# Side-chain replacements in a minibinder for CheW

The target is the chemotaxis protein CheW from Spartinivicinus: MITTHQPAAPEQKTLATLVEGRYVLHFMVADVQCCLPVDHIKRIITLADLFKTPKAPSYMVGMLNLHGQAIPIIDPCMYLQLGTPKPYSIETTIIICRYNKHLFGIAVGQVMDIDILGSENLQYIESKHSPFIGTVNFNKTISFILDVKYLAQSCETI

The starting design is a 63-residue minibinder: NIPYGKLRGYIRYEQFKPLMEDNGFSEEQIEKLKPNEELTEEEQDARFQEALSEFMESILANQ

Backbone model:
């Protein structure tokens, strides 16, 4: 008796395991709905006074002092080229993100809600150079799942 | 050895506990996320969704 089997493609199974069953926070980046895994979120705060540094990249909003730690804040609309950036205001939200013990923040628009990723509504993007892991439906529209590693690279030159 | 439903509950508790702590939630509010052996999986999910709604209401009220 000989059994043979064809396991799911390792790349597909690994990606589904990485995102399926995870909770994500949805928010607006300009006119694009996006989300991030909760595991990478440290704080959600309103826009605070930020300090500018010389020679900062154009997508850098400024530096935030959080309990004595200087945290770079970027504009993901500019960094990811997702359309026309909106002016920052008291309604702008900063999401403090964590990747590999590094902290950085993103300036976003409307924070919306948290939900769980299910395999049946998740479509992943197979490009390793994409700033998105994939997409999920939320509120009858597409929400782009941001790759936190890709976002964190914005701060490697700061 | 933790039953399957409890394992999922402990995993999401560990996901959300630091986030809620860092965003000003009390230990009492966070404790609602802990798995409870006396609850069914559905009851635990409902309790978690209530805690999650409280978190989101607080976050949105501060915007």
């Amino acid at each position: 008796m000989i059994t043979t089997h064809q396991p799911a493609a390792p790349e597909q199974k690994t990606l589904a395991t990485l995102v399926e069953g995870r909770y994500v926070l949805h928010f607006m980046v300009a006119d694009v709905q996006c989300c991030l895994p909760v595991d990478h979120i440290k704080r959600i705060i309103t826009l605070a006074d930020l300090f500018k540094t010389p020679k900062a990249p154009s997508y850098m909003v400024g530096m935030l002092n959080l309990h004595g730690q200087a945290i770079p804040i970027i504009d993901p609309c500019m960094y990811l080229q997702l359309g026309t950036p909106k002016p920052y205001s008291i309604e702008t939200t900063i999401i403090i993100c964590r990747y590999n013990k590094h902290l950085f923040g993103i300036a976003v628009g409307q924070v919306m809600d948290i939900d769980i990723l299910g395999s049946e509504n998740l479509q992943y993007i197979e490009s390793k150079h994409s700033p998105f892991i994939g997409t999920v439906n939320f509120n009858k529209t597409i929400s782009f799942i941001l790759d936190v590693k890709y976002l964190a690279q914005s701060c490697e030159t700061i | 050895n933790i039953p399957y439903g409890k394992l999922r509950g402990y995993i999401r508790y560990e996901q959300f506990k630091p986030l809620m702590e860092d965003n000003g939630f009390s230990e009492e509010q966070i404790e609602k996320l802990k798995p409870n052996e006396e609850l069914t999986e559905e009851e635990q999910d409902a309790r978690f969704q209530e805690a999650l709604s409280e978190f989101m209401e607080s976050i949105l009220a501060n915007q």

The site on CheW is mostly strand, taking in Gly21 to Leu25, Ile41 to Thr46 and Gln110 to Ile114, along with Val38, Thr93 and Arg98. Every structure and every statement about binding here comes from computation, not experiment.

Each variant carries replacements in the binder and is compared with the template, the best design so far. The first template is the starting design, which cannot be placed on CheW with confidence.

1. What do R12Y, Q15Y and F16L do in the binder's first helix? They lower predicted affinity. Two polar side chains become tyrosines and a phenylalanine ring gives way to leucine, but neither design has a reliable placement, so contacts cannot explain the drop.

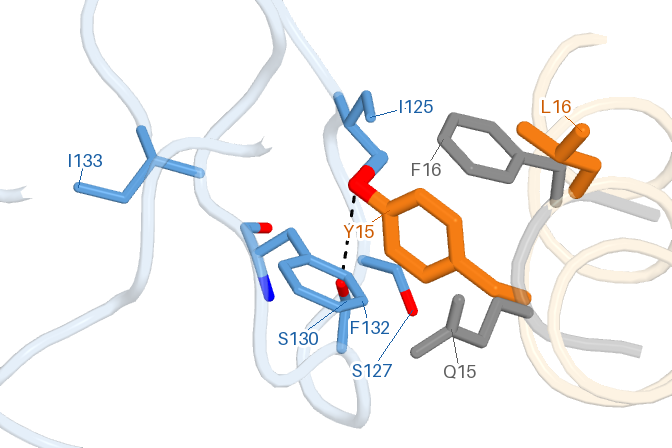
Q15Y and F16L near CheW's Ile125, Phe132 and Ile133, with the old binder laid onto the new pose; in close-ups, old side chains are gray, new ones orange and target residues blue. Each close-up shows one of several predicted models, with close polar atoms joined by dashes; the text goes by what most predictions agree on, which may be fewer bonds.

2. How does the binder fare with D22Y, I59D and Q63Y? Predicted affinity is lower. The first helix loses a negative charge, the third gains one in place of a hydrophobic side chain, and the tail becomes aromatic. The binding mode remains uncertain.

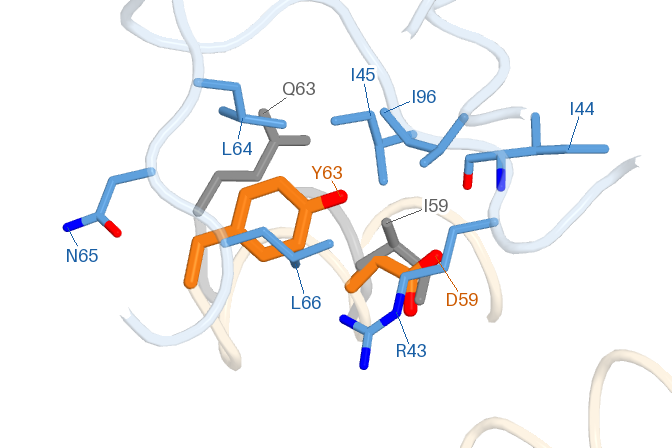
Q63Y and I59D near CheW's Arg43, Ile44 and Leu66, with the old binder overlaid on the new pose.

3. What about F16R, L19M and D22K? This variant has lower predicted affinity. It makes the first helix considerably more positive and swaps a leucine for flexible methionine, without settling into a dependable position on CheW.

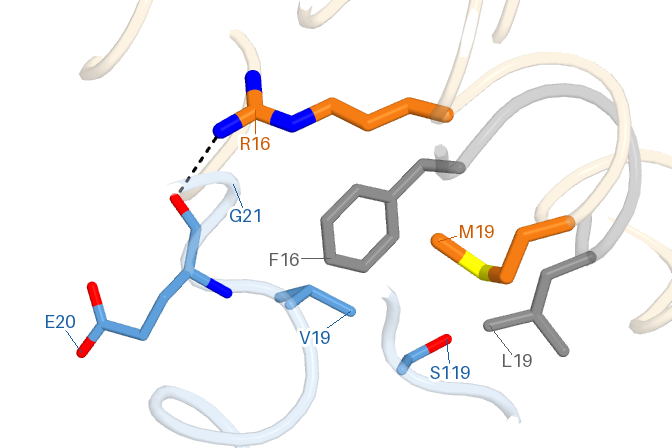
F16R and L19M near CheW's Val19, Glu20 and Gly21, with the old binder overlaid on the new pose.

4. What follows from R12K, L19F and F55R? Predicted affinity falls. The first helix keeps its charge and gains a ring, while the third trades a ring for a positive charge. No trustworthy interface emerges to show which change matters.

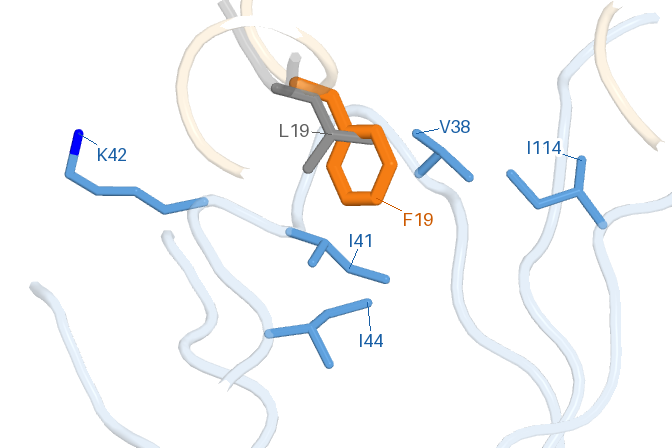
L19F with CheW's Val38, Ile41, Lys42, Ile44 and Ile114.

5. How do Q15P, D22T and N23K affect binding? The predicted affinity is lower than the template's. Proline lacks the backbone hydrogen that helices rely on, so it may disturb the first helix, though the placement is too uncertain to confirm a cause.

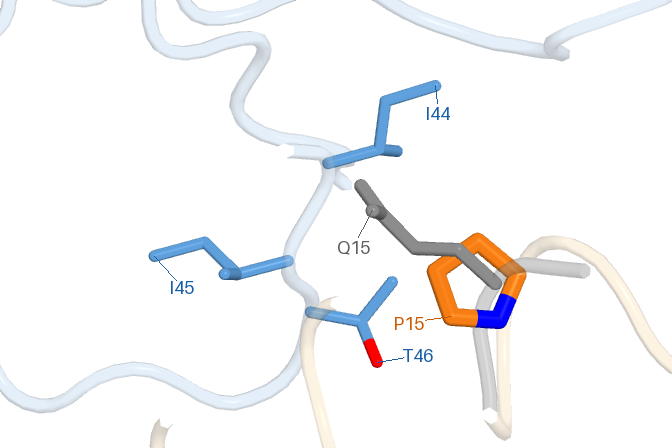
Q15P near CheW's Ile44, Ile45 and Thr46, with the old binder overlaid on the new pose.

6. What happens with Q15Y, L19V and L52F? Together they give lower predicted affinity. The first and third helices each gain a ring, and position 19 shrinks to valine, which is less suited to helices. The binder still has no well-defined seat on CheW.

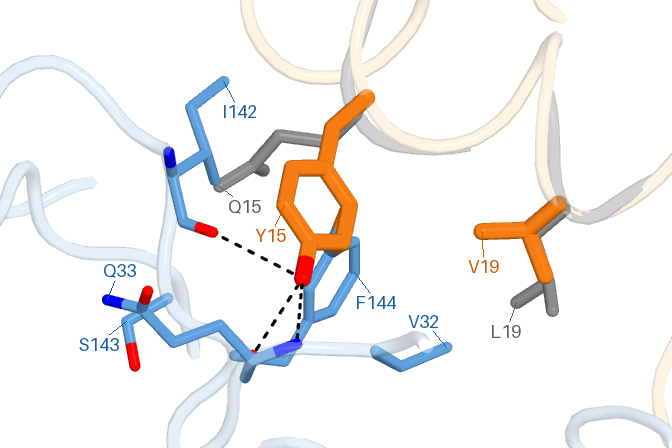
Q15Y and L19V near CheW's Val32, Ile142 and Phe144, with the old binder overlaid on the new pose.

7. Do D22N, N23S and L52Y make a difference? Yes, predicted affinity is lower. The first helix loses a charge and has a polar side chain shortened, while the third gains a tyrosine. There are no dependable contacts to compare.

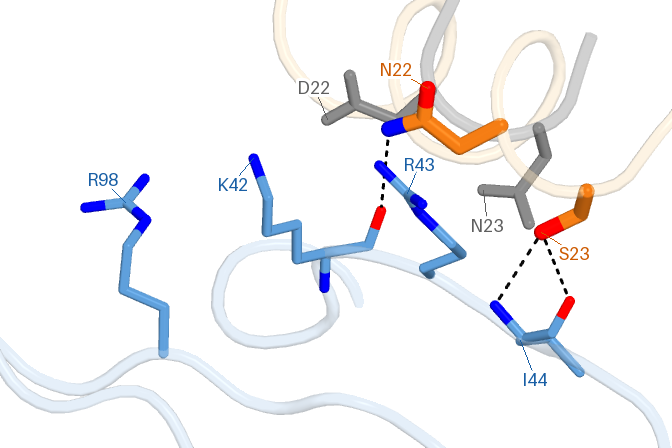
D22N and N23S with CheW's Lys42, Arg43, Ile44 and Arg98.

8. And L19Q, D22W and N23F? The result is lower predicted affinity. In the first helix, a hydrophobic position turns polar and two small polar residues become bulky aromatics. How this variant would meet CheW is unresolved.

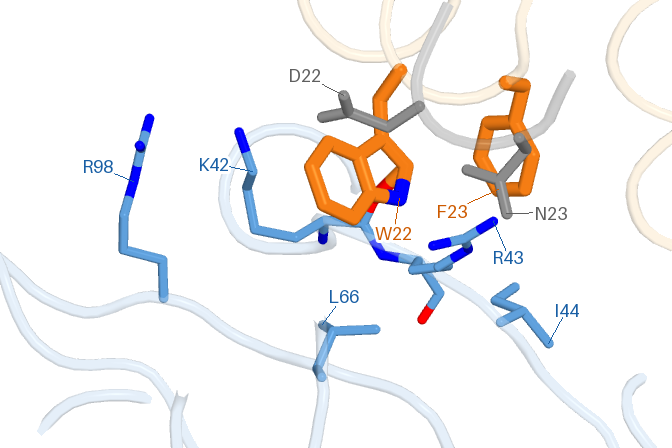
D22W and N23F with CheW's Lys42, Arg43, Ile44, Leu66 and Arg98.

9. Where do Q15G, F48I and L60Y lead? They lead to lower predicted affinity. Glycine tends to loosen a helix, here the first, and the third loses one ring and gains another. With the placement in doubt, the starting design remains the template.

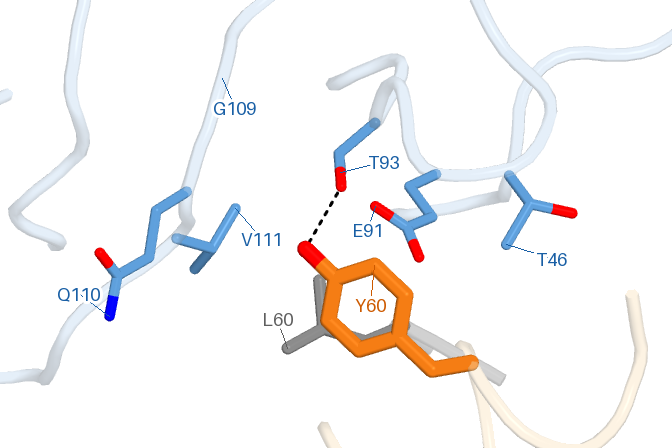
L60Y near CheW's Thr46, Thr93 and Val111, with the old binder overlaid on the new pose.

10. What comes of F16L, L33I and L60K? Predicted affinity is far higher, and this variant becomes the template. The binder now has a defined position. Its Leu16, in the first helix, rests against CheW's Tyr23 and Val38, a natural setting for a hydrophobic side chain. Its Lys60, in the third helix, lies along CheW's Met112, hydrogen-bonds to that residue's backbone and forms a salt bridge with Asp113. Leucine could make neither polar bond. Ile33, in the second helix, has no consistent contact with the target. Leu16 and Lys60 plausibly work together, but neither is tested alone, and F16L was also part of variant 1, where predicted affinity fell.

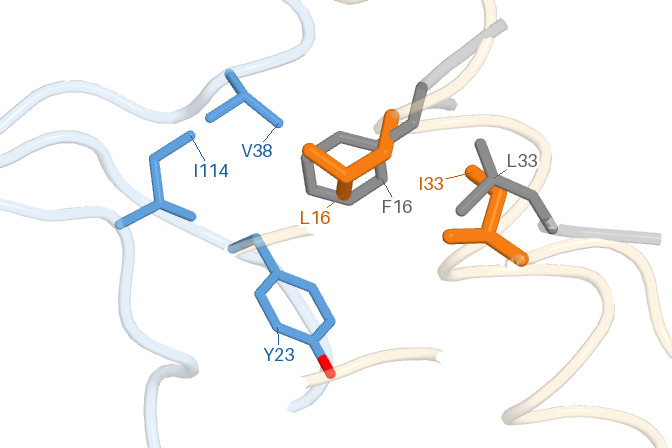
F16L and L33I, with CheW's Tyr23, Val38 and Ile114.

11. How does the template respond to R12D, L52R and M56I? Its predicted affinity becomes far lower, despite several new bonds. The binder's Asp12 keeps arginine's contact with CheW's Tyr23 and adds a hydrogen bond to it. Arg52 touches CheW's Ile114, as leucine did, and adds a hydrogen bond to its backbone and a salt bridge to Asp113. Ile56 keeps methionine's contacts with Asp113 and Ile114 but no longer reaches the target's Leu25. That lost reach, or the cost of burying charges beside hydrophobic residues, may outweigh the new bonds.

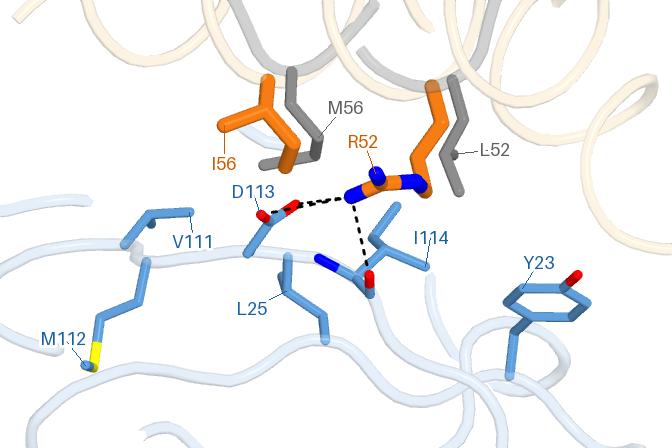
M56I and L52R with CheW's Tyr23, Leu25, Asp113 and Ile114.

12. What is the effect of Q15W, F55W and K60R? Predicted affinity drops sharply, and the binder's position becomes uncertain again. In the template, Gln15 hydrogen-bonds to the backbone of CheW's Gly21 and Tyr23 and leans on Arg22, while the binder's Phe55 sits against CheW's Ile114. Tryptophan cannot reproduce glutamine's amide and may be too large at either position. Arginine keeps Lys60's charge, but its broader tip may fit differently at the target's Met112 and Asp113.

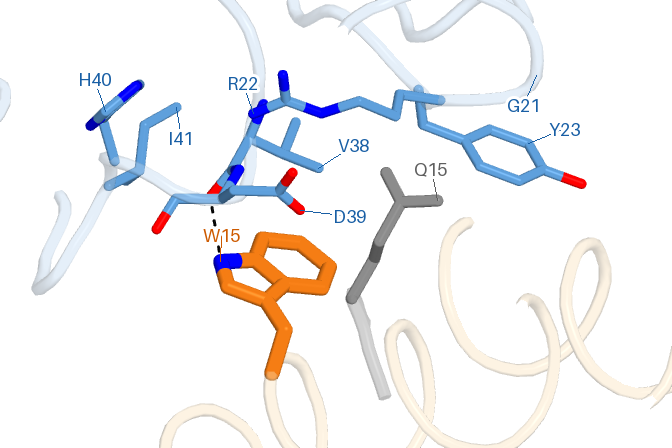
Q15W with CheW's Gly21, Arg22, Tyr23 and Val38.

13. What do Q15R, I59V and N62D bring? They bring far lower predicted affinity and no reliable placement. In the template's third helix, Ile59 contacts CheW's Ile44 and Asn62 only grazes Thr46. Arginine at binder position 15 puts a positive charge where glutamine lay against CheW's Arg22, and its side chain cannot accept hydrogen bonds. This and the previous variant suggest that Gln15 matters, although both carry other replacements.

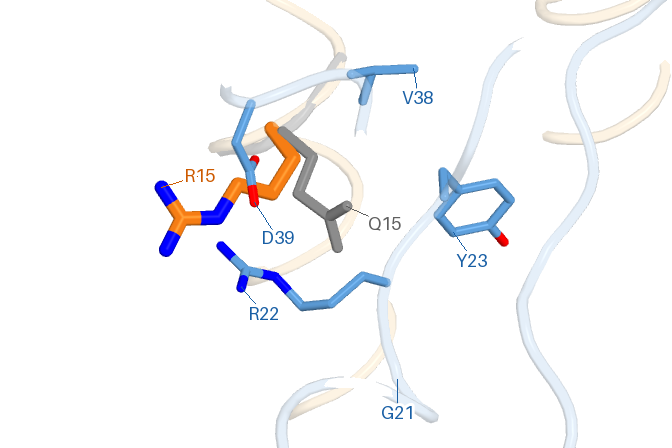
Q15R near CheW's Gly21, Arg22 and Tyr23, with the variant overlaid on the earlier design's pose.

14. What happens with L16F, F25M and E27K? Predicted affinity is much lower. The binder shifts, and its Phe16 meets CheW's Ile114 instead of the Tyr23 and Val38 that leucine touched. Binder Gln15 loses its contact with Arg22 and its hydrogen bond to the Tyr23 backbone, and binder Asp22 comes away from the target's Lys42. Positions 25 and 27, in a loop and the second helix, stay off the interface. The likeliest reading is that the larger ring at 16 displaces the first helix, though the other replacements could act through the fold.

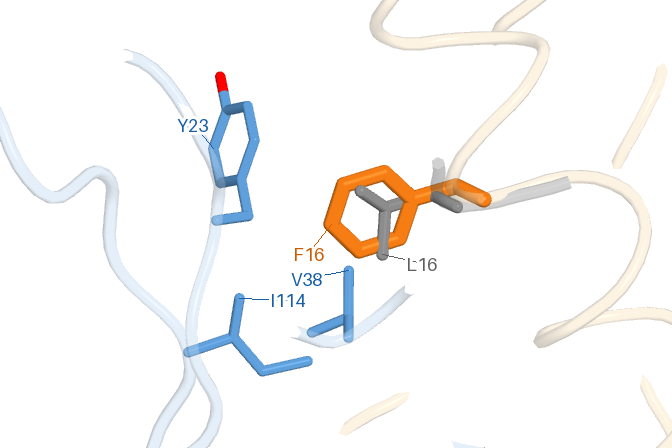
L16F with CheW's Tyr23, Val38 and Ile114.

15. How do L7E, K17A and Q49E play out? Predicted affinity is higher, and the variant becomes the template. Binder positions 7 and 17, in the first helix, and 49, in the third, make no lasting contact with CheW before or after, so direct contacts do not explain the gain. All three replacements make the binder more negative, which might suit a site containing Arg22, Lys42 and Arg43. They might also steady the helices.

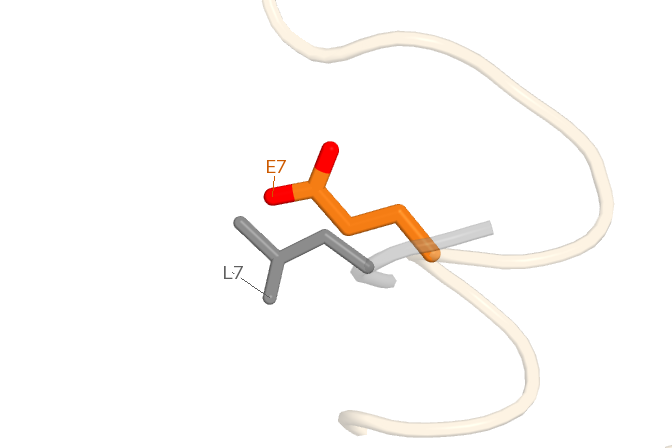
L7E, with no target residue close enough to be drawn.

16. What do R12K, I59V and Q63E do? They leave predicted affinity far lower. The binder's Lys12 touches CheW's Tyr23 as arginine did, and Val59 keeps the contact with Ile44 while adding Val111. In the tail, however, Glu63 loses glutamine's hydrogen bond to the target's Thr93 and its contact with Val111. Binder Phe55 gains a contact with Ile44, but Leu16 loses the three it has in this template, with CheW's Tyr23, Val38 and Ile114. These modest replacements seem to unseat the tail and part of the first helix.

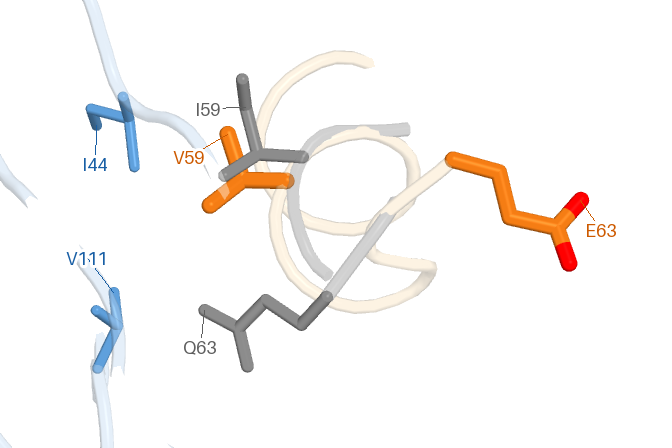
Q63E and I59V near CheW's Ile44 and Val111, with the old binder overlaid on the new pose.

The best design is variant 15, which carries F16L, L33I and L60K together with L7E, K17A and Q49E. Its modelled interface is confident, and its predicted affinity is far higher than the starting design's.

Its sequence is: NIPYGKERGYIRYEQLAPLMEDNGFSEEQIEKIKPNEELTEEEQDARFEEALSEFMESIKANQ

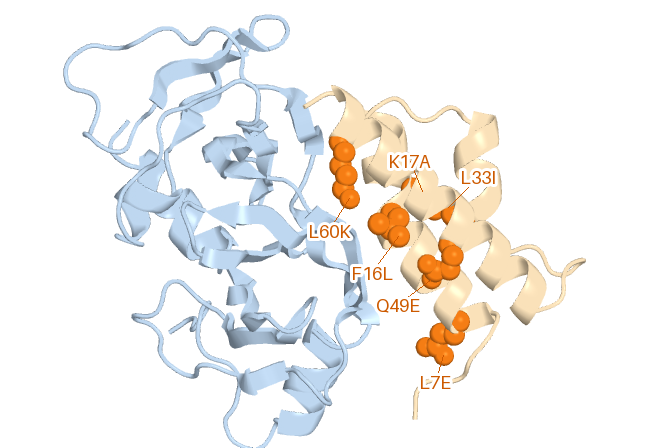
The final complex, with CheW pale blue, the binder pale orange and side chains that differ from the start as orange spheres.

So what does CheW want from a binder? The predictions favor hydrophobic side chains presented by two helices. From the first, Leu16 meets CheW's Tyr23, Val38 and Ile114, and Leu19 meets Val38 and Ile41. From the third, Phe48 covers the target's Tyr23, while Leu52, Phe55 and Met56 gather around Ile114. The long Met56 also reaches CheW's Leu25, and Ile59 rests on its Ile44.

Around these, the predictions favor polar side chains matched to exposed backbone and charges. The binder's Gln15 bonds to the backbone of CheW's Gly21 and Tyr23, and its Asn23 to that of Lys42 and Ile44. Binder Asp22 pairs with the target's Lys42, Lys60 with its Asp113, and Gln63 hydrogen-bonds to its Thr93.

The predictions argue against a ring at binder position 16, tryptophan or arginine at 15, a charge at 52 or 63, and shorter, branched side chains at 56 and 59. Each of these came with other replacements, so the individual cautions are inferences. Extra negative charge away from the interface may help, but extra bonds at the interface do not guarantee higher predicted affinity.